The target is a DUF3598 domain-containing protein from Chitinophagaceae.

Target sequence: MNDQQLCGKWTGTYTYGNEYDEPLKGKTVSFEMELTVVNGFIKGRCTDAESTRHFQAPATIEGIIVDDNTVRFVKRYPHYWQHEKSGPRFLPKLPSQEINYSGEFGNNEFEGEWEIVTVLVDAHGEMVNYRGVGNWIMRRVEVDQLTS

Starting minibinder: MRRRFEEVVAFFVEDAQDFFERLAERNPEVRRLFDVLREEDDLEEFAIFLFMLLQTAAKDPNLSDEEREALREIFRIFEDKDLDDYFRRRIRR

Structure prediction before any mutation:
């Protein structure tokens, strides 16, 4: 995969994994991503169906092309937000968590996992990393073609 | 859940504040969150801010062994209040 194949507009979904409670578990959210790629470095912006209307700016994307078919990037919102029973809560004074995306290209789409790493203490009293995990896919935004 | 948040505030004031104040002297991200936390008077938001302060401190690459041990003990008290599960379930993306 080269820079030009990744540059441009992508549409996709992210899905909450089994760690999450209902109603988040298995919830799928649409997103759009616009990427600029130079020398294997990825920069971009991301909007999604559950959060973007509540922010003054889109989420940011920064990452790398790892190899021929693999990417890794971090998504950050303008600030912290979390899910609550009454809907999302946005906290402008706090920084966003970093959401780590990794994925592979095949069959004209990317698919992979996203994760949020949180430090917690285990039963033995040791600080360990817990991972909130989900899945994602995206395809390049296609221009409509006239077909019969 | 209000009782747990009140206990977190009391714990921070009595036991953890000095640790974070010292860490803030050399870590700008800790400084920023520590200063924001001190001005927060909503109990639930205080707990959220403290959780983020803990995450930021845990990522400090320059923690000494003594500082890491102290941080571990603060995390244990936060876990004893059952607040780590609260936040883990609400982290979204």
């Amino acid at each position: 995969m080269n820079d030009q194949q990744l540059c441009g507009k992508w549409t996709g979904t992210y899905t909450y994994g089994n760690e999450y409670d209902e109603p988040l578990k298995g919830k799928t959210v649409s997103f759009e991503m616009e990427l600029t790629v130079v020398n294997g470095f990825i920069k971009g912006r991301c909007t999604d169906a559950e959060s973007t209307r509540h922010f003054q700016a889109p989420a940011t994307i920064e990452g790398i092309i790892v190899d021929d078919n693999t990417v890794r990037f971090v998504k950050r919102y303008p600030h912290y937000w979390q899910h609550e029973k009454s809907g999302p809560r946005f906290l402008p004074k706090l920084p966003s968590q970093e959401i780590n995306y990794s994925g592979e290209f095949g069959n004209n789409e990317f698919e992979g996992e996203w994760e949020i790493v949180t430090v917690l203490v285990d039963a033995h009293g040791e600080m360990v990393n817990y991972r909130g995990v989900g899945n994602w896919i995206m395809r390049r935004v296609e221009v409509d073609q006239l077909t019969s | 859940m209000r009782r747990r948040f009140e206990e977190v505030v009391a714990f921070f004031v009595e036991d953890a504040q000095d640790f974070f104040e010292r860490l803030a002297e050399r870590n700008p991200e800790v400084r920023r969150l520590f200063d924001v936390l001190r001005e927060e008077d909503d109990l639930e938001e205080f707990a959220i801010f403290l959780f983020m302060l803990l995450q930021t401190a845990a990522k400090d690459p320059n923690l000494s062994d003594e500082e890491r041990e102290a941080l571990r003990e603060i995390f244990r008290i936060f876990e004893d209040k059952d607040l780590d599960d609260y936040f883990r379930r609400r982290i979204r993306r």

Every structure and binding effect described here is computed, not measured.

What do F51W, A58S and R89H do to the starting binder, the first template? In helix 3, F51 rests on target T118 and L120, and A58 on target V119. In helix 5, R89 forms a salt bridge with target D21.

Prediction: Affinity is expected to stay about the same, and the template stands. W51 keeps only L120, S58 still meets V119, and H89 hydrogen-bonds to D21, perhaps making up for the lost salt bridge.

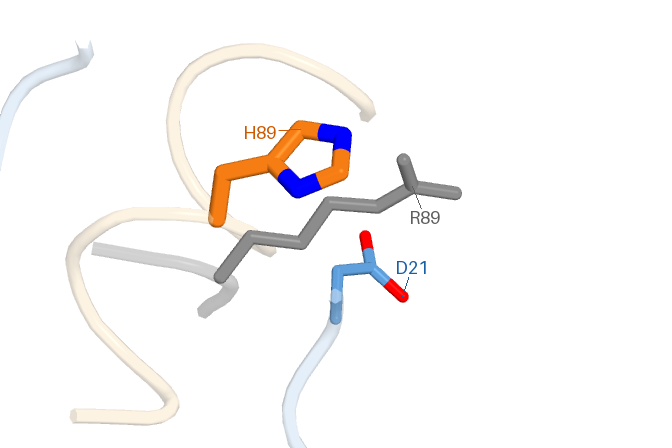
R89H beside target D21, with the old side chain gray, the new one orange and the target blue. The close-ups each come from a single predicted structure, whose polar contacts are dashed; some don't hold up in repeat predictions, and the text doesn't count them.

What follows from E45D and D84E? Binder E45, in helix 3, pairs with target R89 and touches target L91, while D84, in helix 5, lies against target L120.

Prediction: This trial is expected to leave affinity much as it is, so neither swap is kept. The shorter D45 holds the salt bridge but misses L91, and E84 only grazes L120. A new bridge from binder D42 to target R89 may compensate.

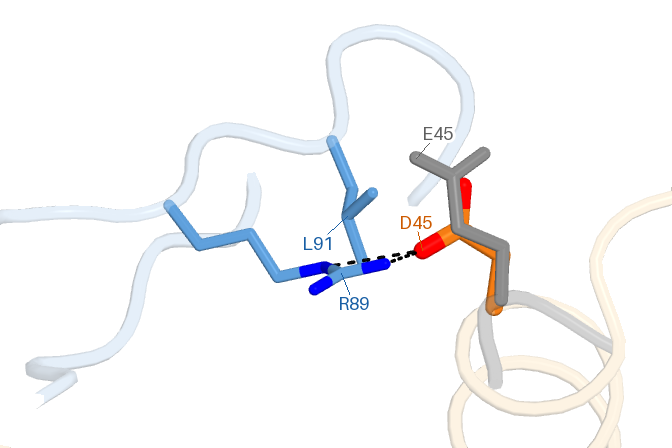
E45D with target R89 and L91.

How do M52Y, F75L and R88K fare? M52 (helix 3) touches target Y80 and L94, F75 (helix 4) covers target V119, V121 and M127, and R88 (helix 5) meets target L120 and Y130.

Prediction: Together they are expected to enhance affinity, and all enter the template. Y52 keeps both neighbors, reaches target P95 and hydrogen-bonds to the backbone of P95 and S96. L75 retains M127, and K88 keeps the arginine's partners. The tyrosine's wider reach may help, though no swap is tested alone.

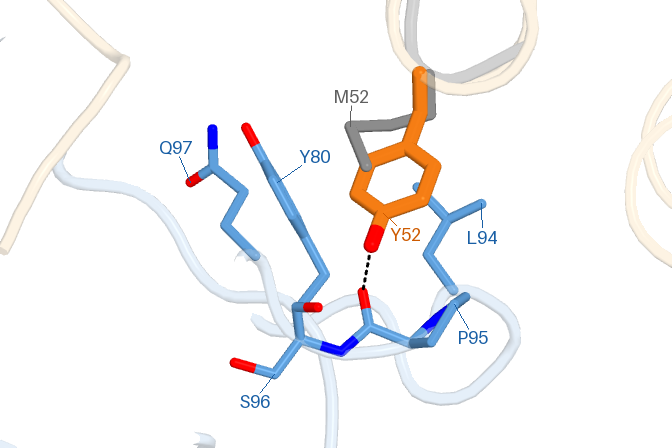
M52Y among target Y80, L94, P95, S96 and Q97.

What about R32E and L33Y in helix 2? Binder R32 leans on target P95, while L33 just brushes target L94 and P95.

Prediction: The pair is expected to reduce affinity and is dropped. Y33 settles against P95, but E32 has no lasting contact and binder Y52 loses its hydrogen bonds to the target backbone. The swaps may disturb how the binder seats against this loop.

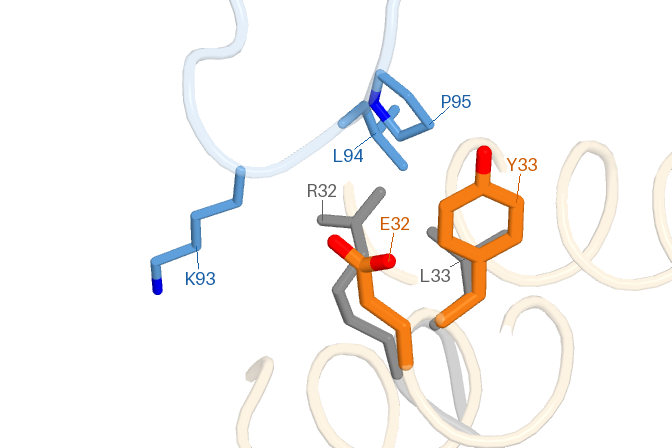
L33Y and R32E near target K93, L94 and P95.

What happens with K88E and R90K? Binder K88 lies along target L120 and Y130, and R90, in the tail after helix 5, touches target Q82.

Prediction: Little change in affinity is expected, and the template stays. E88 keeps both partners despite its reversed charge, suggesting that the side chain's carbons matter most here. K90 still touches Q82 and adds a main-chain hydrogen bond with target H83.

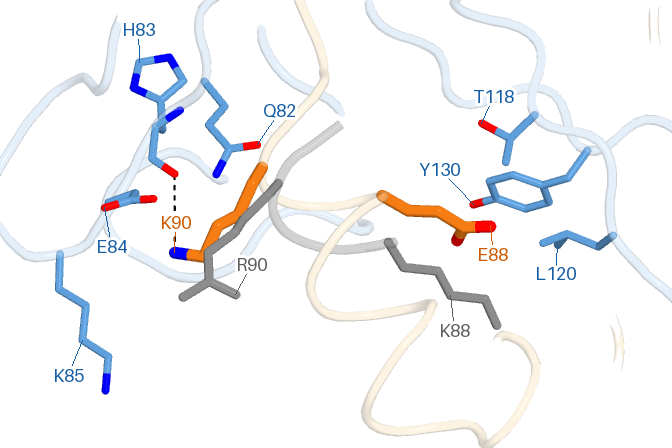
R90K and K88E with target Q82, H83, L120 and Y130.

Where do E79R and I91Y lead? E79, in helix 4, touches target V121. I91, in the tail, rests on target I116 and hydrogen-bonds through its backbone to target Y20.

Prediction: This trial is expected to enhance affinity and becomes the template. R79 keeps V121 and bonds to the backbone of target D122, while Y91 moves onto target Y80 and Q97. Binder L75 and D84 also gain target V119 and L120, respectively. Arginine's reach, the broad tyrosine ring or both may improve the fit.

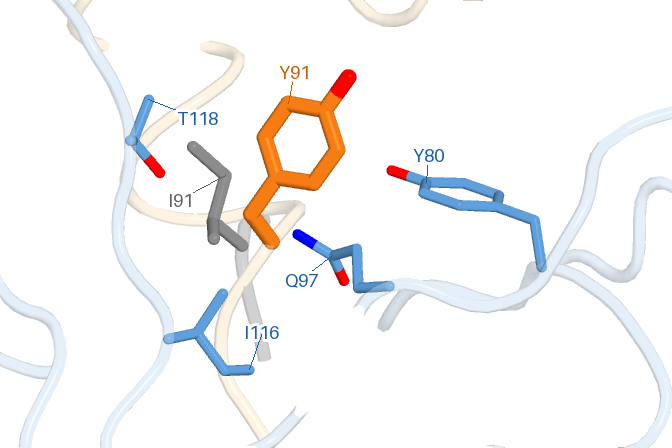
I91Y with target Y80, Q97, I116 and T118.

What comes of E45Y, L75G and R90T? Binder E45 pairs with target R89 and touches target L91, L75 covers target V119, V121 and M127, and R90 meets target Q82 and E84.

Prediction: The swaps are expected to reduce affinity greatly, and none is kept. Y45 touches both old partners but cannot form a salt bridge, G75 scarcely reaches V121, and T90 keeps only Q82. Losing the charge pair and uncovering a hydrophobic patch are both plausible costs, and glycine may also loosen helix 4.

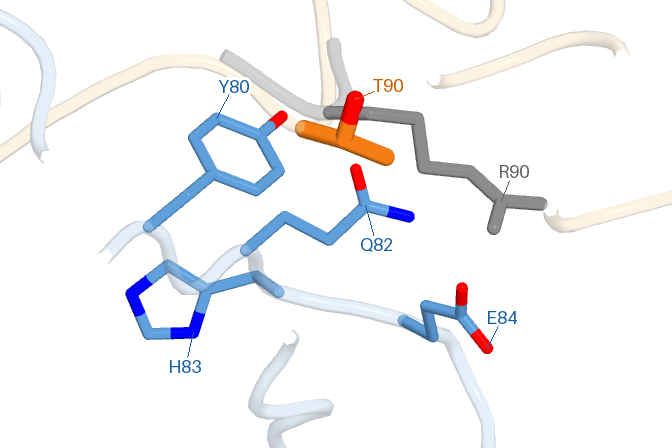
R90T beside target Y80, Q82, H83 and E84.

How does the binder respond to Y52G and Y91L? Y52 sits against target Y80, L94 and P95 and bonds to the neighboring backbone, while Y91 touches target Y80 and Q97.

Prediction: Removing both rings is expected to reduce affinity, so the template keeps them. G52 only skims L94, and binder L91 has faint contact with target Y20, Y80 and Q97. The smaller residues probably leave the surface around Y80 poorly filled.

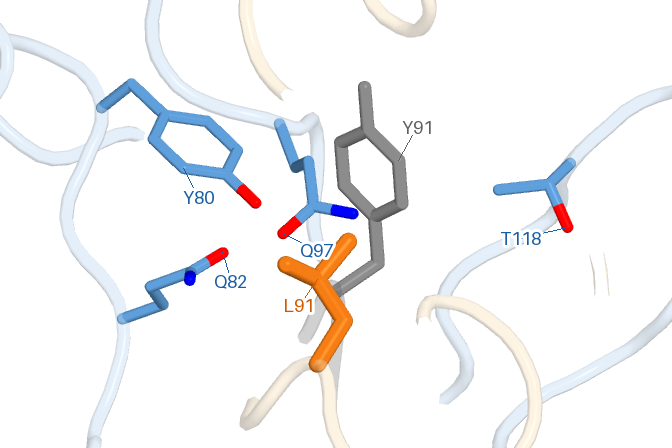
Y91L near target Y80, Q82, Q97 and T118.

And Y52Q with K59L? The same tyrosine, against target Y80, L94 and P95, is replaced along with K59, a helix 3 residue with no stable target contact.

Prediction: Affinity is expected to hold roughly level, leaving the template unchanged. Q52 keeps Y80 and L94 but loses P95 and the backbone hydrogen bonds, and L59 finds no partner. Those bonds therefore seem dispensable, and filling the space beside Y80 and L94 may matter more.

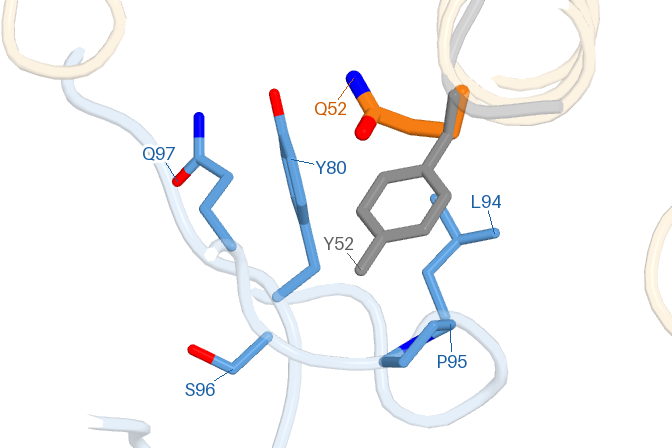
Y52Q with target Y80, L94, P95, S96 and Q97.

What is the effect of F19A and R92G? F19, in helix 1, has no lasting contact with the target, and R92, in the tail, touches target Y20.

Prediction: The combination is expected to enhance affinity and is carried forward. A19 stays off the interface, while G92 makes a main-chain hydrogen bond with target W81. Glycine's flexibility may let the tail lie against that strand, although an indirect effect of A19 cannot be excluded.

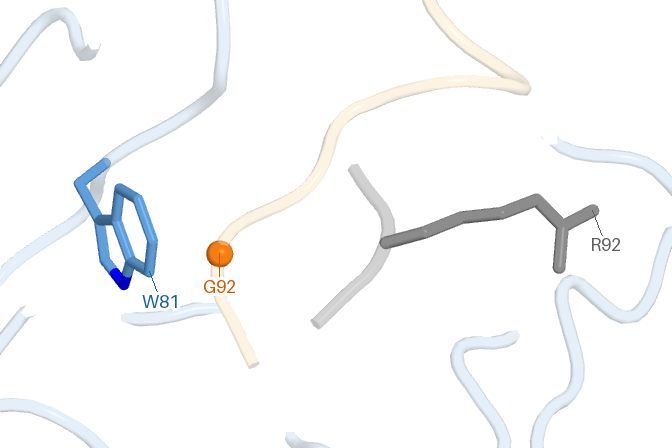
R92G beside target W81, with the old binder laid onto the new pose.

What do R68W and R79N bring to helix 4? R68 lies on target M127, and R79 now touches target D122 and A123.

Prediction: They are expected to reduce affinity sharply and are discarded. The binder cannot be placed reliably on the target, so there are no new contacts to explain the loss or to single out either swap.

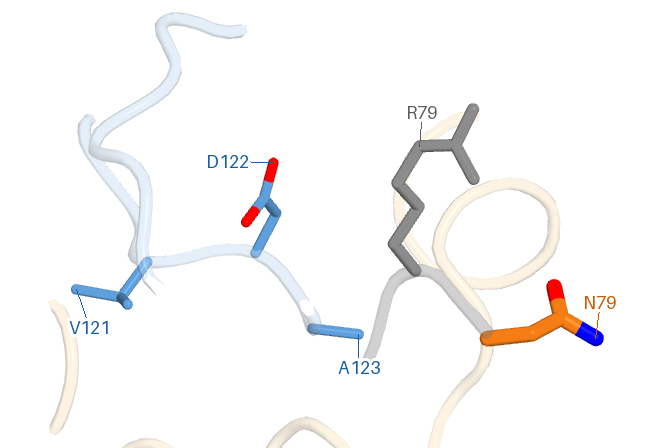
R79N with target V121, D122 and A123.

How do R89K and R93Y turn out? Binder R89 pairs with target D21 and bonds to the backbone of target E19. The terminal R93 nestles among target Y14, Y16, Y20, W114 and I116, with hydrogen bonds to target Y20, K75 and Y77.

Prediction: No real shift in affinity is expected, and the template remains. K89 touches D21 without a salt bridge, and Y93 keeps only I116. The contacts do not explain why so much can be lost at so little cost.

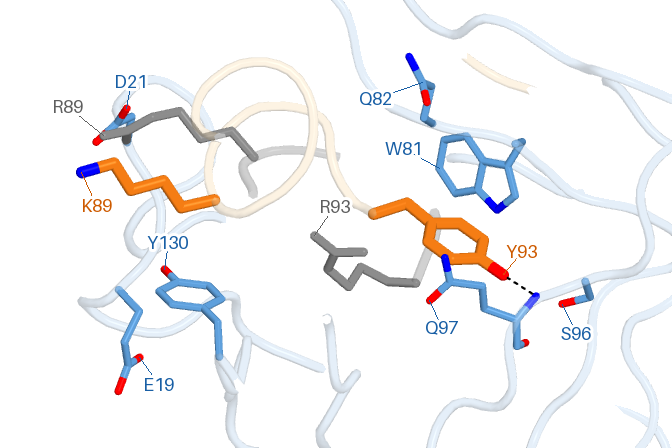
R93Y and R89K with target E19, D21, W81 and Q97, the old binder laid onto the new pose.

What results from E6R and L53F? Neither binder E6, in helix 1, nor L53, in helix 3, touches the target consistently.

Prediction: This pair is expected to reduce affinity and is left behind. Both new residues remain off the interface, though binder R68 loses target M127. Direct contacts explain little, and a shift in how the helices fit together is one possibility.

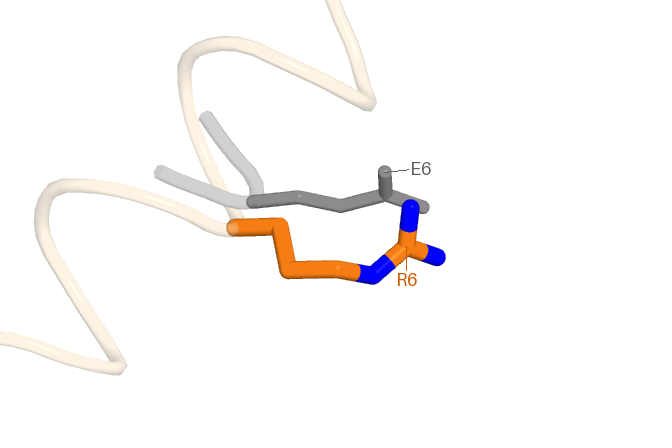
E6R, with no target residue near enough to draw.

What if the swaps are I48Q and R79Q? I48, in helix 3, sits against target Y80, R89 and L91, and R79 meets target D122 and A123.

Prediction: The glutamines are expected to reduce affinity and are not adopted. Q48 trades its packing for a hydrogen bond to Y80, while Q79 shifts to target L120 and V121, bonding to the latter's backbone. Binder E45 and F49 lose target L91, and F51 loses target L120, suggesting that a polar residue at 48 unsettles helix 3.

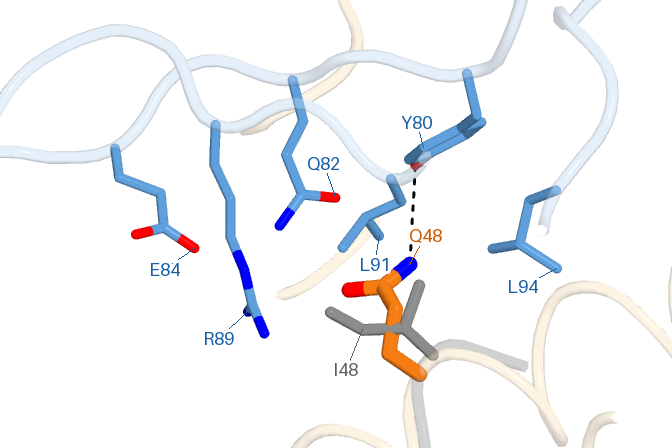
I48Q among target Y80, R89, L91 and L94.

Where do E40Q and R72L leave the design? E40, in a binder loop, grazes target K93. R72, in helix 4, touches target M127 and bonds to the backbone of target G125.

Prediction: Expected affinity is about the same, so the template holds. Q40 still grazes K93, and L72 keeps M127 without the hydrogen bond. Neighbors may compensate, as binder R76 takes over the bond to G125 and binder E39 pairs with K93.

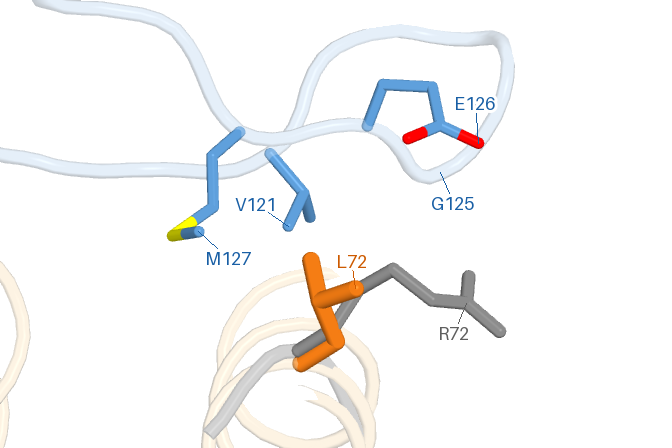
R72L with target V121, G125, E126 and M127.

What happens with R32Q, Q55F and R93H? Binder R32 touches target P95 and bonds to the backbone of target K93. Q55, in helix 3, lies on target T118 and V119 and bonds to the V119 backbone. R93 occupies the aromatic pocket around target Y16 and W114.

Prediction: This trial is expected to reduce affinity by a wide margin and is set aside. Q32 loses its hold, and F55 spreads onto target V117 but cannot make glutamine's hydrogen bond. H93 stays in the pocket, exchanging target Y20 and I116 for I99 and Y101. Since tyrosine is tolerated at 93, the losses at 32 and 55 seem the likelier causes.

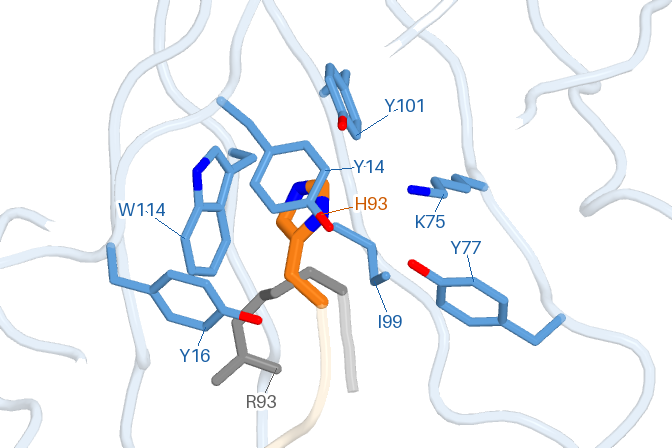
R93H among target Y14, Y16, I99, Y101 and W114.

Which design comes out best? The template carrying F19A, M52Y, F75L, E79R, R88K, I91Y and R92G does. Its interface is modelled with confidence, and its swaps are expected to enhance affinity greatly over the start.

Final minibinder: MRRRFEEVVAFFVEDAQDAFERLAERNPEVRRLFDVLREEDDLEEFAIFLFYLLQTAAKDPNLSDEEREALREILRIFRDKDLDDYFKRRYGR

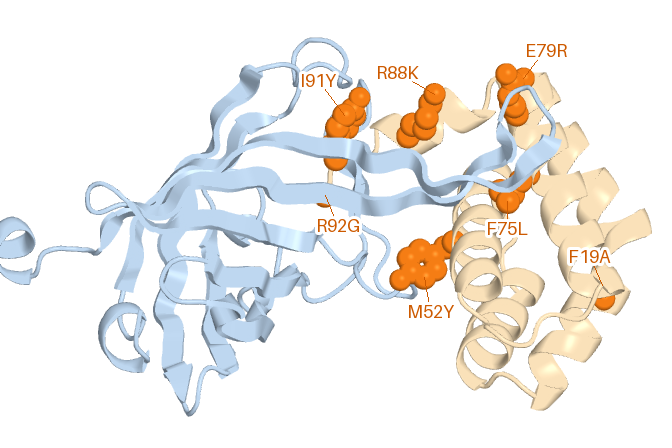
The final complex, with the target pale blue, the binder pale orange and side chains that differ from the start as orange spheres.

What does this target want from a binder? Because the swaps come in groups, each position's role is an inference. In helix 3, the predictions favor hydrophobic residues at 48 and 49 against target Y80, L91 and L94, and a side chain at 52 long enough to reach Y80 and L94, such as tyrosine or glutamine. They also favor an acid at 45 facing target R89, and glutamine at 55 to bond with the target backbone at V119.

Elsewhere they favor arginine at 32 beside target P95, leucine at 75 on target V121 and M127, and arginines at 68 and 79 along the same stretch. The tail does best with glycine at 92 beside target W81. Tyrosine at 91 arrives in a favorable pair but has no steady contact in the final model, and positions 72, 88, 89 and 93 appear to allow some variety.

The predictions disfavor combinations that put glycine at 52 or 75, make 48 polar, remove the acid at 45 or the hydrogen bond at 55, or replace the arginines at 32, 68 and 79. Swaps away from the interface, like those at 6 and 53, can also cost predicted affinity.